Interviewer: The target is a bacterial glycerol operon regulatory protein.

Target sequence: MAAKATSSIQVITRVSRLLDTIAAHDEPVSLKTLAHTTSLHPSTAFRILASLIEHGFVERSSTGHYQLGVRLFQLSHCIHHRFDLRHETRPILERPHEPPAGKVSG

Starting nanobody, numbered sequentially: QVQLQESGGGLVQPGGSLRLSCAASGSEYPILSMGWYRQDPGKGRELVALIYSGGGPEYAGSVKGRFTISRDNAKNTVYLEMSSLKPEDTAVYYCNAITRVSVRGFEEFWGQGTQVTVSS

Folding the sequences together gives this model.
Amino acid sequence: MAAKATSSIQVITRVSRLLDTIAAHDEPVSLKTLAHTTSLHPSTAFRILASLIEHGFVERSSTGHYQLGVRLFQLSHCIHHRFDLRHETRPILERPHEPPAGKVSG
Amino acid sequence: QVQLQESGGGLVQPGGSLRLSCAASGSEYPILSMGWYRQDPGKGRELVALIYSGGGPEYAGSVKGRFTISRDNAKNTVYLEMSSLKPEDTAVYYCNAITRVSVRGFEEFWGQGTQVTVSS
């Protein structure tokens, strides 16, 4: 019983390691590098990455390599918004587009 | 700079239907997600529906089965087909778009909002 529950937790561990590995790079990361760094068979890494892409946590670059997906960006807004919101107008969602009318050009 | 133009809001009776559209222009980068949020006065914005590039749509539980989001990539336009509308769907609906500007950089854009009023 514990082994099967650990196996279910292991899938989350593998996801976390893949995301951490992608996040550690300044450029999109190849499947080979991801599989090697996380000690996963390439086919296993590929299937997990495909699921992550389906849910927006990972995206493929034009070269077919892997980078962090837009859903992580959206989730991070919820974290900042939740703990810092008390009539603060600081850009919790990074809505730089609540424009002052006549928006200043940079 | 991405500009979002919403249309299609209005007044409708309960059980009625509306189609919202949102056209994105001025994007230098591929738009990775488009979607709709809504807001009642005095409340925060609530996700209604999202569609990712390369991913299936996601819906708030309160609208599943009644609303359908779709996207025309050639026009950079997202649509929200709303059916079986209820008074609680009354809100300002905001279009949202997110682009990737670097490996870890994203920019988020919002429309001005379009009012949907469901009233008997």

Designer: All structures and outcomes here are computed, with each effect coming from a comparison of predicted interfaces rather than a measurement.

Interviewer: Quick check on the first step, G56A+R100L in the nanobody: predicted gain, loss or wash?

Designer: A loss against the starting design, which stays the parent. Its R100, in CDR3, forms a salt bridge with target E59, rests against Q67 and hydrogen-bonds to the L68 backbone. Leucine supplies neither the charge nor the side-chain donors, while G56 in CDR2 only grazes target E54. I suspect R100L, but the variant has no reliable placement and the mutations come together.

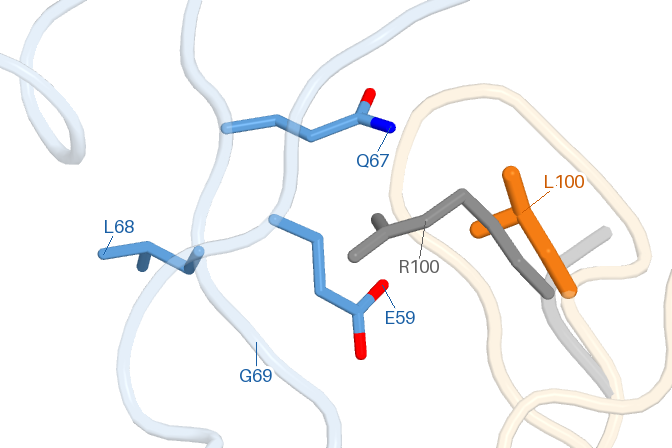
R100L near target E59, Q67 and L68, overlaid on the parent's pose, with the old side chain gray, the new one orange and target residues blue. The close-ups each come from a single predicted structure, whose polar contacts are dashed; the description keeps to bonds found in a majority of the models.

Interviewer: How does E58V+R100Y+F106V affect the predicted favourability of binding?

Designer: It goes down. Besides replacing R100, this removes the salt bridge from E58 in CDR2 to target R71, and shrinks F106 in CDR3, whose ring covers target G69, V70 and F73. Any of these could explain the uncertain docking.

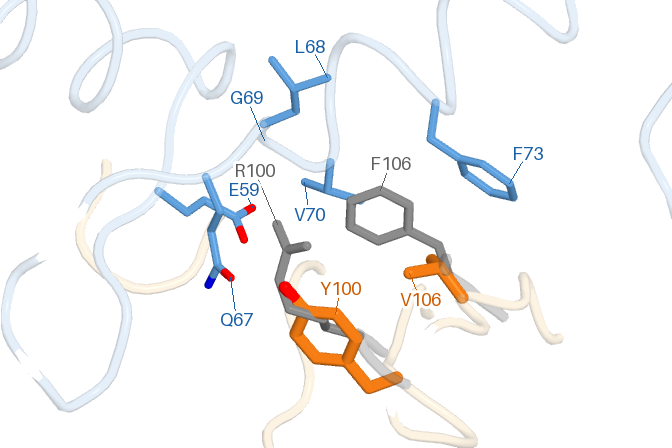
F106V and R100Y near target E59, V70 and F73, overlaid on the parent's pose.

Interviewer: Is the target expected to be bound less tightly after G55I+R100T?

Designer: Yes, less tightly, with no dependable pose. Threonine is polar, but short and neutral, so it is unlikely to stand in for arginine at target E59. Isoleucine also adds bulk to a CDR2 glycine that just brushes target E54.

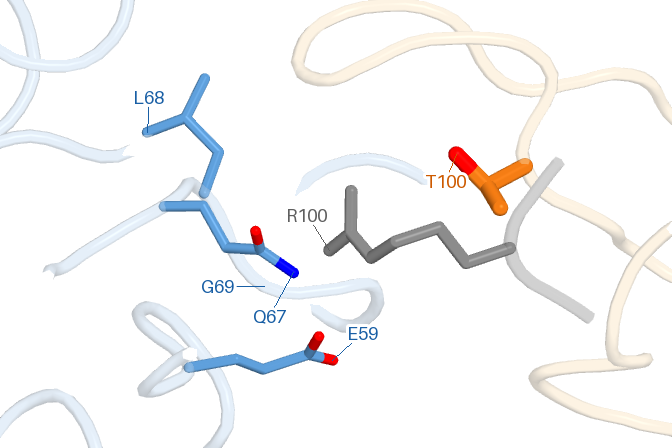
R100T beside target E59, Q67 and L68.

Interviewer: Is S102R+R104N a predicted improvement or regression over the parent?

Designer: An improvement, and it becomes the parent. In CDR3, R104 had a salt bridge with target D26 and hydrogen bonds to the A23 and H25 backbone. With the pose shifted, N104 bonds to the backbone of target I22, H25 and L68 and nestles against L68. An amide can both donate and accept hydrogen bonds, which may suit exposed backbone. Position 102 goes from no steady contact to a glancing one with target D26, so N104 looks the likelier contributor, though it isn't isolated.

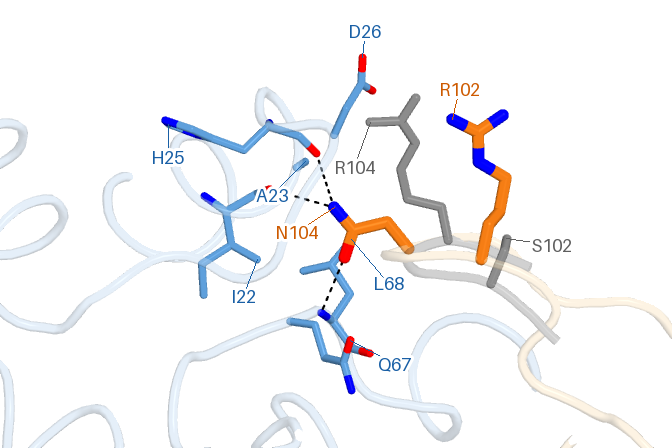
R104N and S102R near target I22, H25, D26 and L68.

Interviewer: R100S+N104S: gain, loss or wash in the prediction?

Designer: A large loss, and the model cannot settle on a pose. Serine is probably too short to bridge the target backbone as N104 does, and it cannot replace the charge R100 offers target E59.

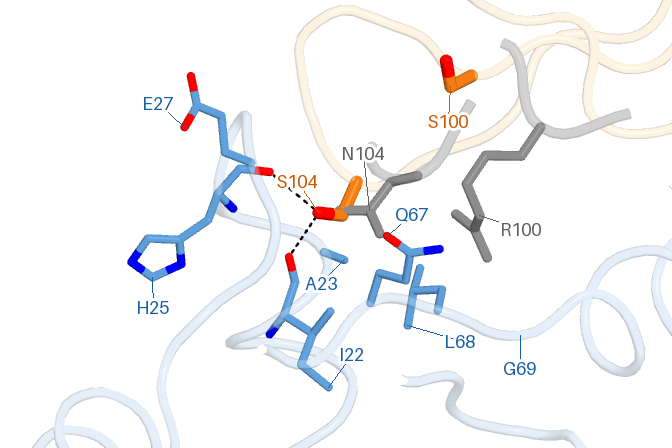
N104S and R100S near target I22, H25, Q67 and L68.

Interviewer: What happens to the computed favourability of binding with S33T+R102G+N104Y?

Designer: It drops sharply, leaving the docking unresolved. S33 in CDR1 hydrogen-bonds to target Q74 in the parent, and threonine keeps the hydroxyl but adds a methyl. Glycine gives up a faint contact with target D26. Trading the compact N104 amide for a bulky ring looks the most disruptive part.

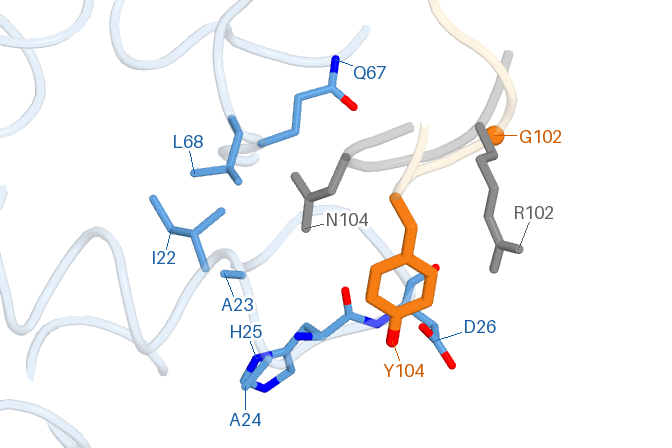
N104Y and R102G near target I22, H25, D26 and L68, overlaid on the parent's pose.

Interviewer: Should we expect looser binding after V103L+N104Y?

Designer: Yes, much looser. V103 in CDR3 lies against the target's D26, E27 and P28 loop, where leucine may need more room. The variant has no trustworthy placement, and sharing N104Y with the previous step adds suspicion to that mutation.

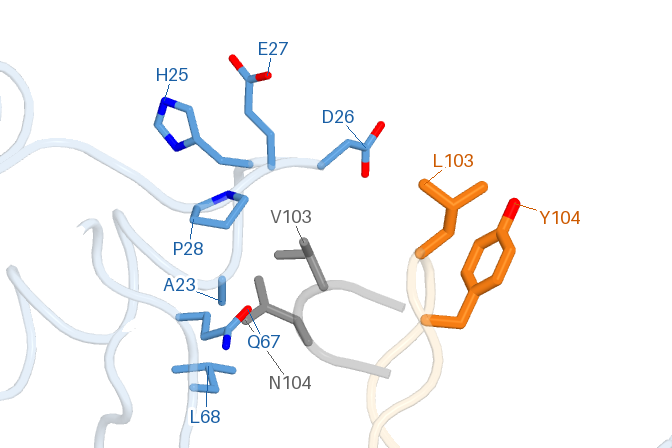
N104Y and V103L near target D26, E27, P28 and L68, overlaid on the parent's pose.

Interviewer: Does S33G+R100Y+V103S come out as a modelled improvement or regression?

Designer: A severe regression, without a credible pose. It removes the hydroxyl facing target Q74, the charge facing E59 and some nonpolar surface against the D26 to P28 loop. I can't divide the blame.

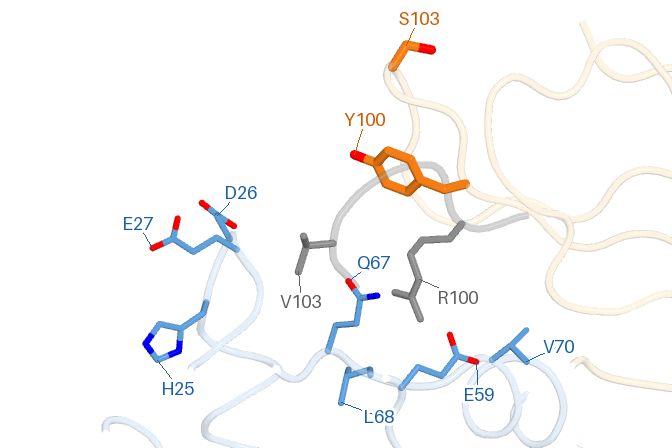
R100Y and V103S near target D26, E27, E59 and Q67, overlaid on the parent's pose.

Interviewer: Your call on L50I+N104K: predicted gain, loss or wash?

Designer: A loss, with the binder's position uncertain. L50 in CDR2 leans on target Q74, and isoleucine moves the branch point. Lysine restores a positive charge at 104, but it only donates hydrogen bonds and may be too long to reproduce asparagine's fit.

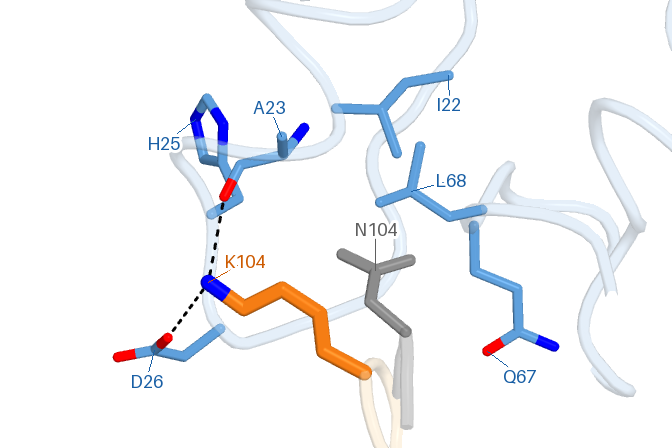
N104K beside target I22, H25, D26 and L68.

Interviewer: Which way does Y52F+F106Y move the predicted favourability of binding?

Designer: Steeply down, and no firm pose emerges. Y52 in CDR2 lies along target R71 and Q74 and hydrogen-bonds to R71, and phenylalanine lacks its hydroxyl. F106Y adds a hydroxyl against target V70 and F73, where burying a polar group could be costly. Either small change might be responsible.

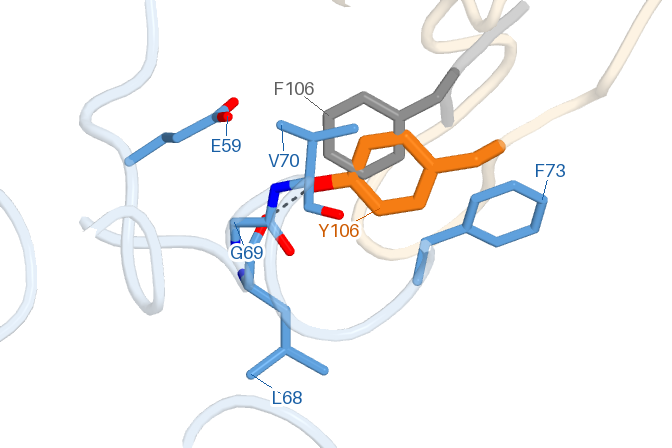
F106Y beside target G69, V70 and F73.

Interviewer: Is a weaker hold on the target predicted after S33L+N104Y?

Designer: Yes, far weaker. Leucine cannot make serine's side-chain hydrogen bond to target Q74, and tyrosine again displaces the amide that meets the target backbone. The docking is too uncertain to show what either does instead.

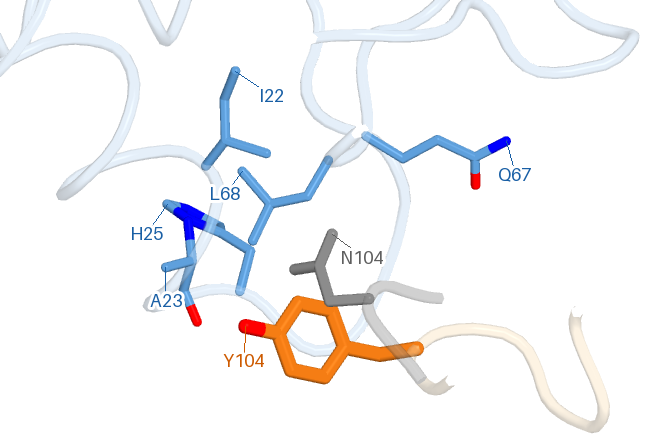
N104Y near target I22, H25 and L68, overlaid on the parent's pose.

Interviewer: In predicted binding, is L32Y+R100Y an improvement or a regression?

Designer: A major regression, with no convincing placement. L32 in CDR1 makes a nonpolar contact with target V70, which a tyrosine might crowd, and the salt bridge from R100 to target E59 is sacrificed again.

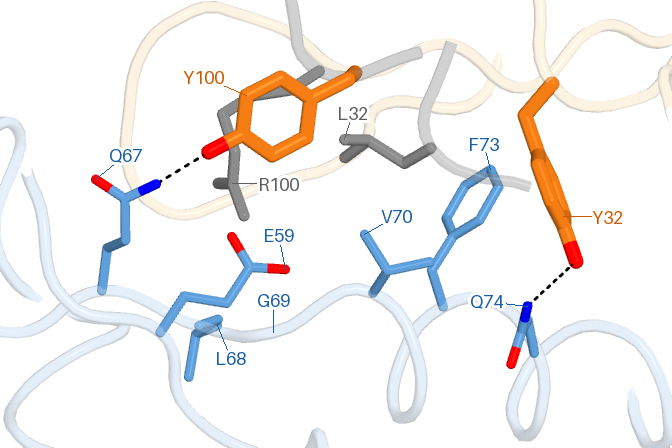
R100Y and L32Y near target E59, Q67 and V70.

Interviewer: Gain, loss or wash for Y52L+V103G+G105R, as modelled?

Designer: A gain, so all three mutations carry forward. The contacts don't explain it. The pose shifts, L52 loses tyrosine's hydrogen bond to target R71 and only skims V70 and Q74, and G103 has just faint contact with target D26, P28 and Q67. Position 105 in CDR3 has no steady partner before or after. Smaller residues at 52 and 103 may let the loops settle differently.

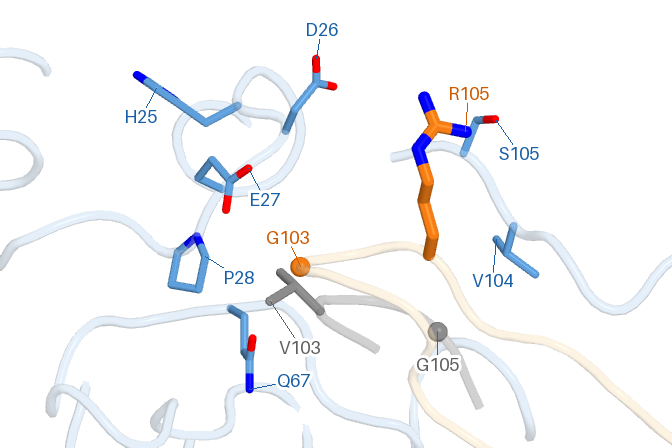
V103G and G105R near target D26, E27, P28 and Q67.

Interviewer: How does the computed favourability of binding respond to L32V+I98V+F106P?

Designer: It falls a long way, and the pose becomes unreliable. L32 touches target V70, while I98 and F106 in CDR3 cover both V70 and F73. Shrinking them all probably leaves that hydrophobic patch poorly covered, and proline may also distort the loop.

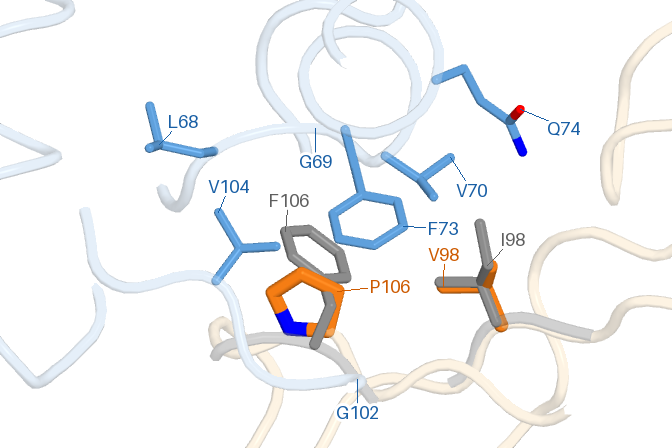
F106P and I98V near target V70 and F73, overlaid on the parent's pose.

Interviewer: Would L32S+N104V loosen binding, according to the prediction?

Designer: Yes, greatly, with no clear docking. Serine puts a small polar group against nonpolar target V70. Valine is near asparagine in size, but its side chain cannot hydrogen-bond to the target backbone. Each seems a chemical mismatch.

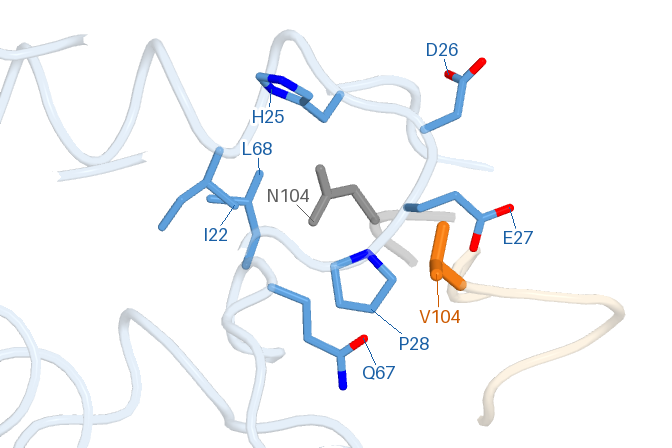
N104V near target I22, H25 and L68, overlaid on the parent's pose.

Interviewer: Against the parent, is P30K+E58I an expected improvement or regression?

Designer: A large improvement, and this is the new parent. Position 30 in CDR1 has no steady target contact either way. E58 was by now only grazing target R71, and I58 merely brushes C78. The new contacts appear elsewhere as the pose shifts: binder S33 presses against target Q74, the binder's I51 backbone hydrogen-bonds to Q74, and framework Y37 hydrogen-bonds to target H77. The benefit seems indirect, and I can't assign it to either mutation.

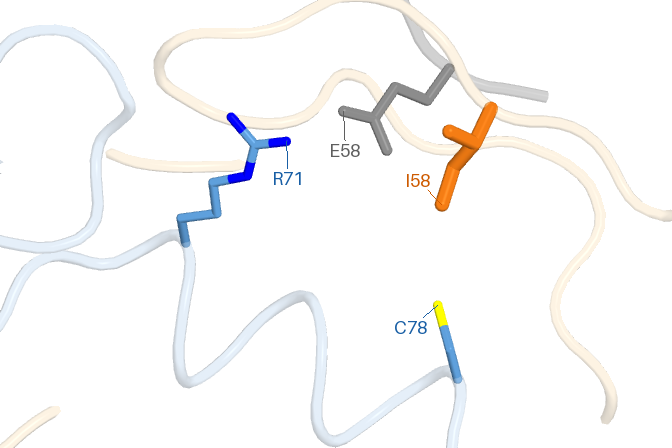
E58I beside target R71 and C78.

Interviewer: What's the predicted verdict on L52F+N104Y: gain, loss or wash?

Designer: A heavy loss, in a different pose. L52 had come to sit against target R71, Q74 and L75, whereas F52 meets H55, G56, V70 and R71. Y104 rests on target Q67 and L68 and keeps a bond to the L68 backbone, but those to I22 and H25 disappear. So the rings can be accommodated, apparently at the price of the parent's arrangement.

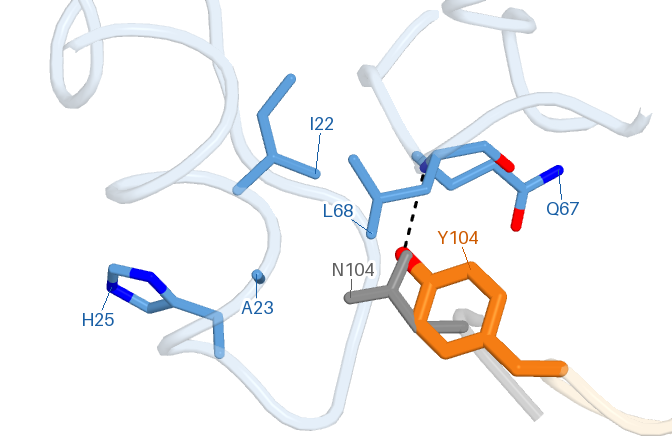
N104Y beside target I22, H25, Q67 and L68.

Interviewer: And the modelled favourability of binding after I98M+R102K+E108A?

Designer: It goes far down, and the pose shifts. Lysine keeps the salt bridge that R102 now makes with target E27. But M98 touches target F73 without reaching V70, and alanine at 108 in CDR3 loses glutamate's contact with F73 and its hydrogen bond to H77. Binder F106 also comes off F73, so the cost probably lies around that target helix.

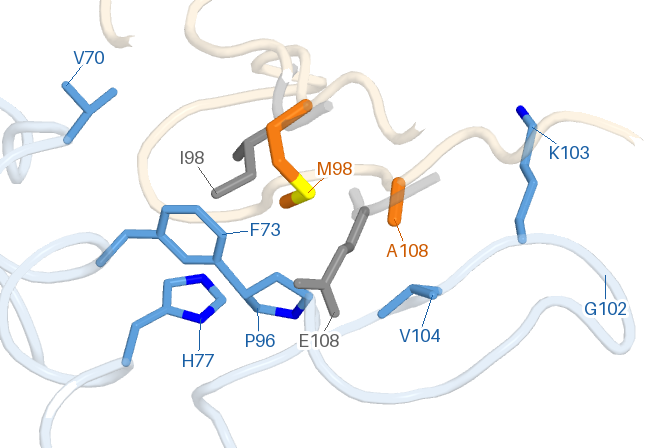
E108A and I98M near target V70, F73 and H77.

Interviewer: Which design is best overall?

Designer: The one carrying P30K+Y52L+E58I+S102R+V103G+R104N+G105R. It is predicted to bind far better than the start, with a confidently modelled interface.

Its sequence: QVQLQESGGGLVQPGGSLRLSCAASGSEYKILSMGWYRQDPGKGRELVALILSGGGPIYAGSVKGRFTISRDNAKNTVYLEMSSLKPEDTAVYYCNAITRVRGNRFEEFWGQGTQVTVSS

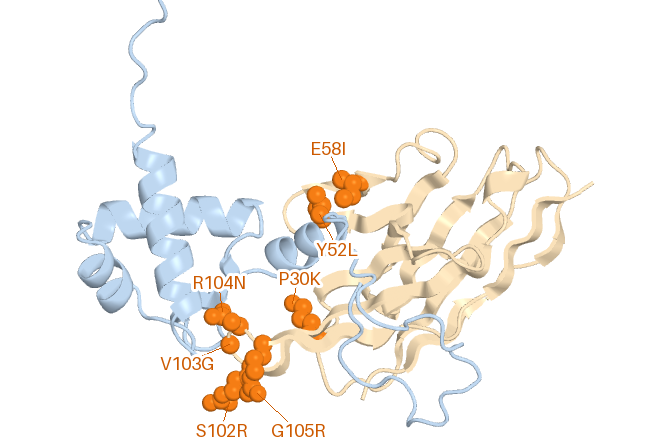
The final complex, with the target pale blue, the binder pale orange and side chains that differ from the start as orange spheres.

Interviewer: So what does this target want from a binder?

Designer: The predictions favor nonpolar cover for target V70 and F73, supplied by binder L32, I98 and F106. Beside that patch, they favor a compact amide at binder 104 for the backbone of target I22, H25 and L68, a long positive side chain at 100 for target E59, and a positive charge at 102 for target E27.

Along the target helix, binder L50 and L52 lie against Q74, with L52 also reaching R71 and L75. The binder's S33 and its CDR2 backbone at 51, 53 and 54 provide hydrogen bonds around target R71 and Q74, while binder Y37 and E108 bond to target H77. The initial salt bridge from binder E58 appears dispensable.

Every step combines mutations, so single-position lessons remain inferences. With that caveat, the predictions argue against removing the charge at binder 100, replacing asparagine at 104, putting a ring back at 52, or making the residues over target V70 and F73 smaller or more polar.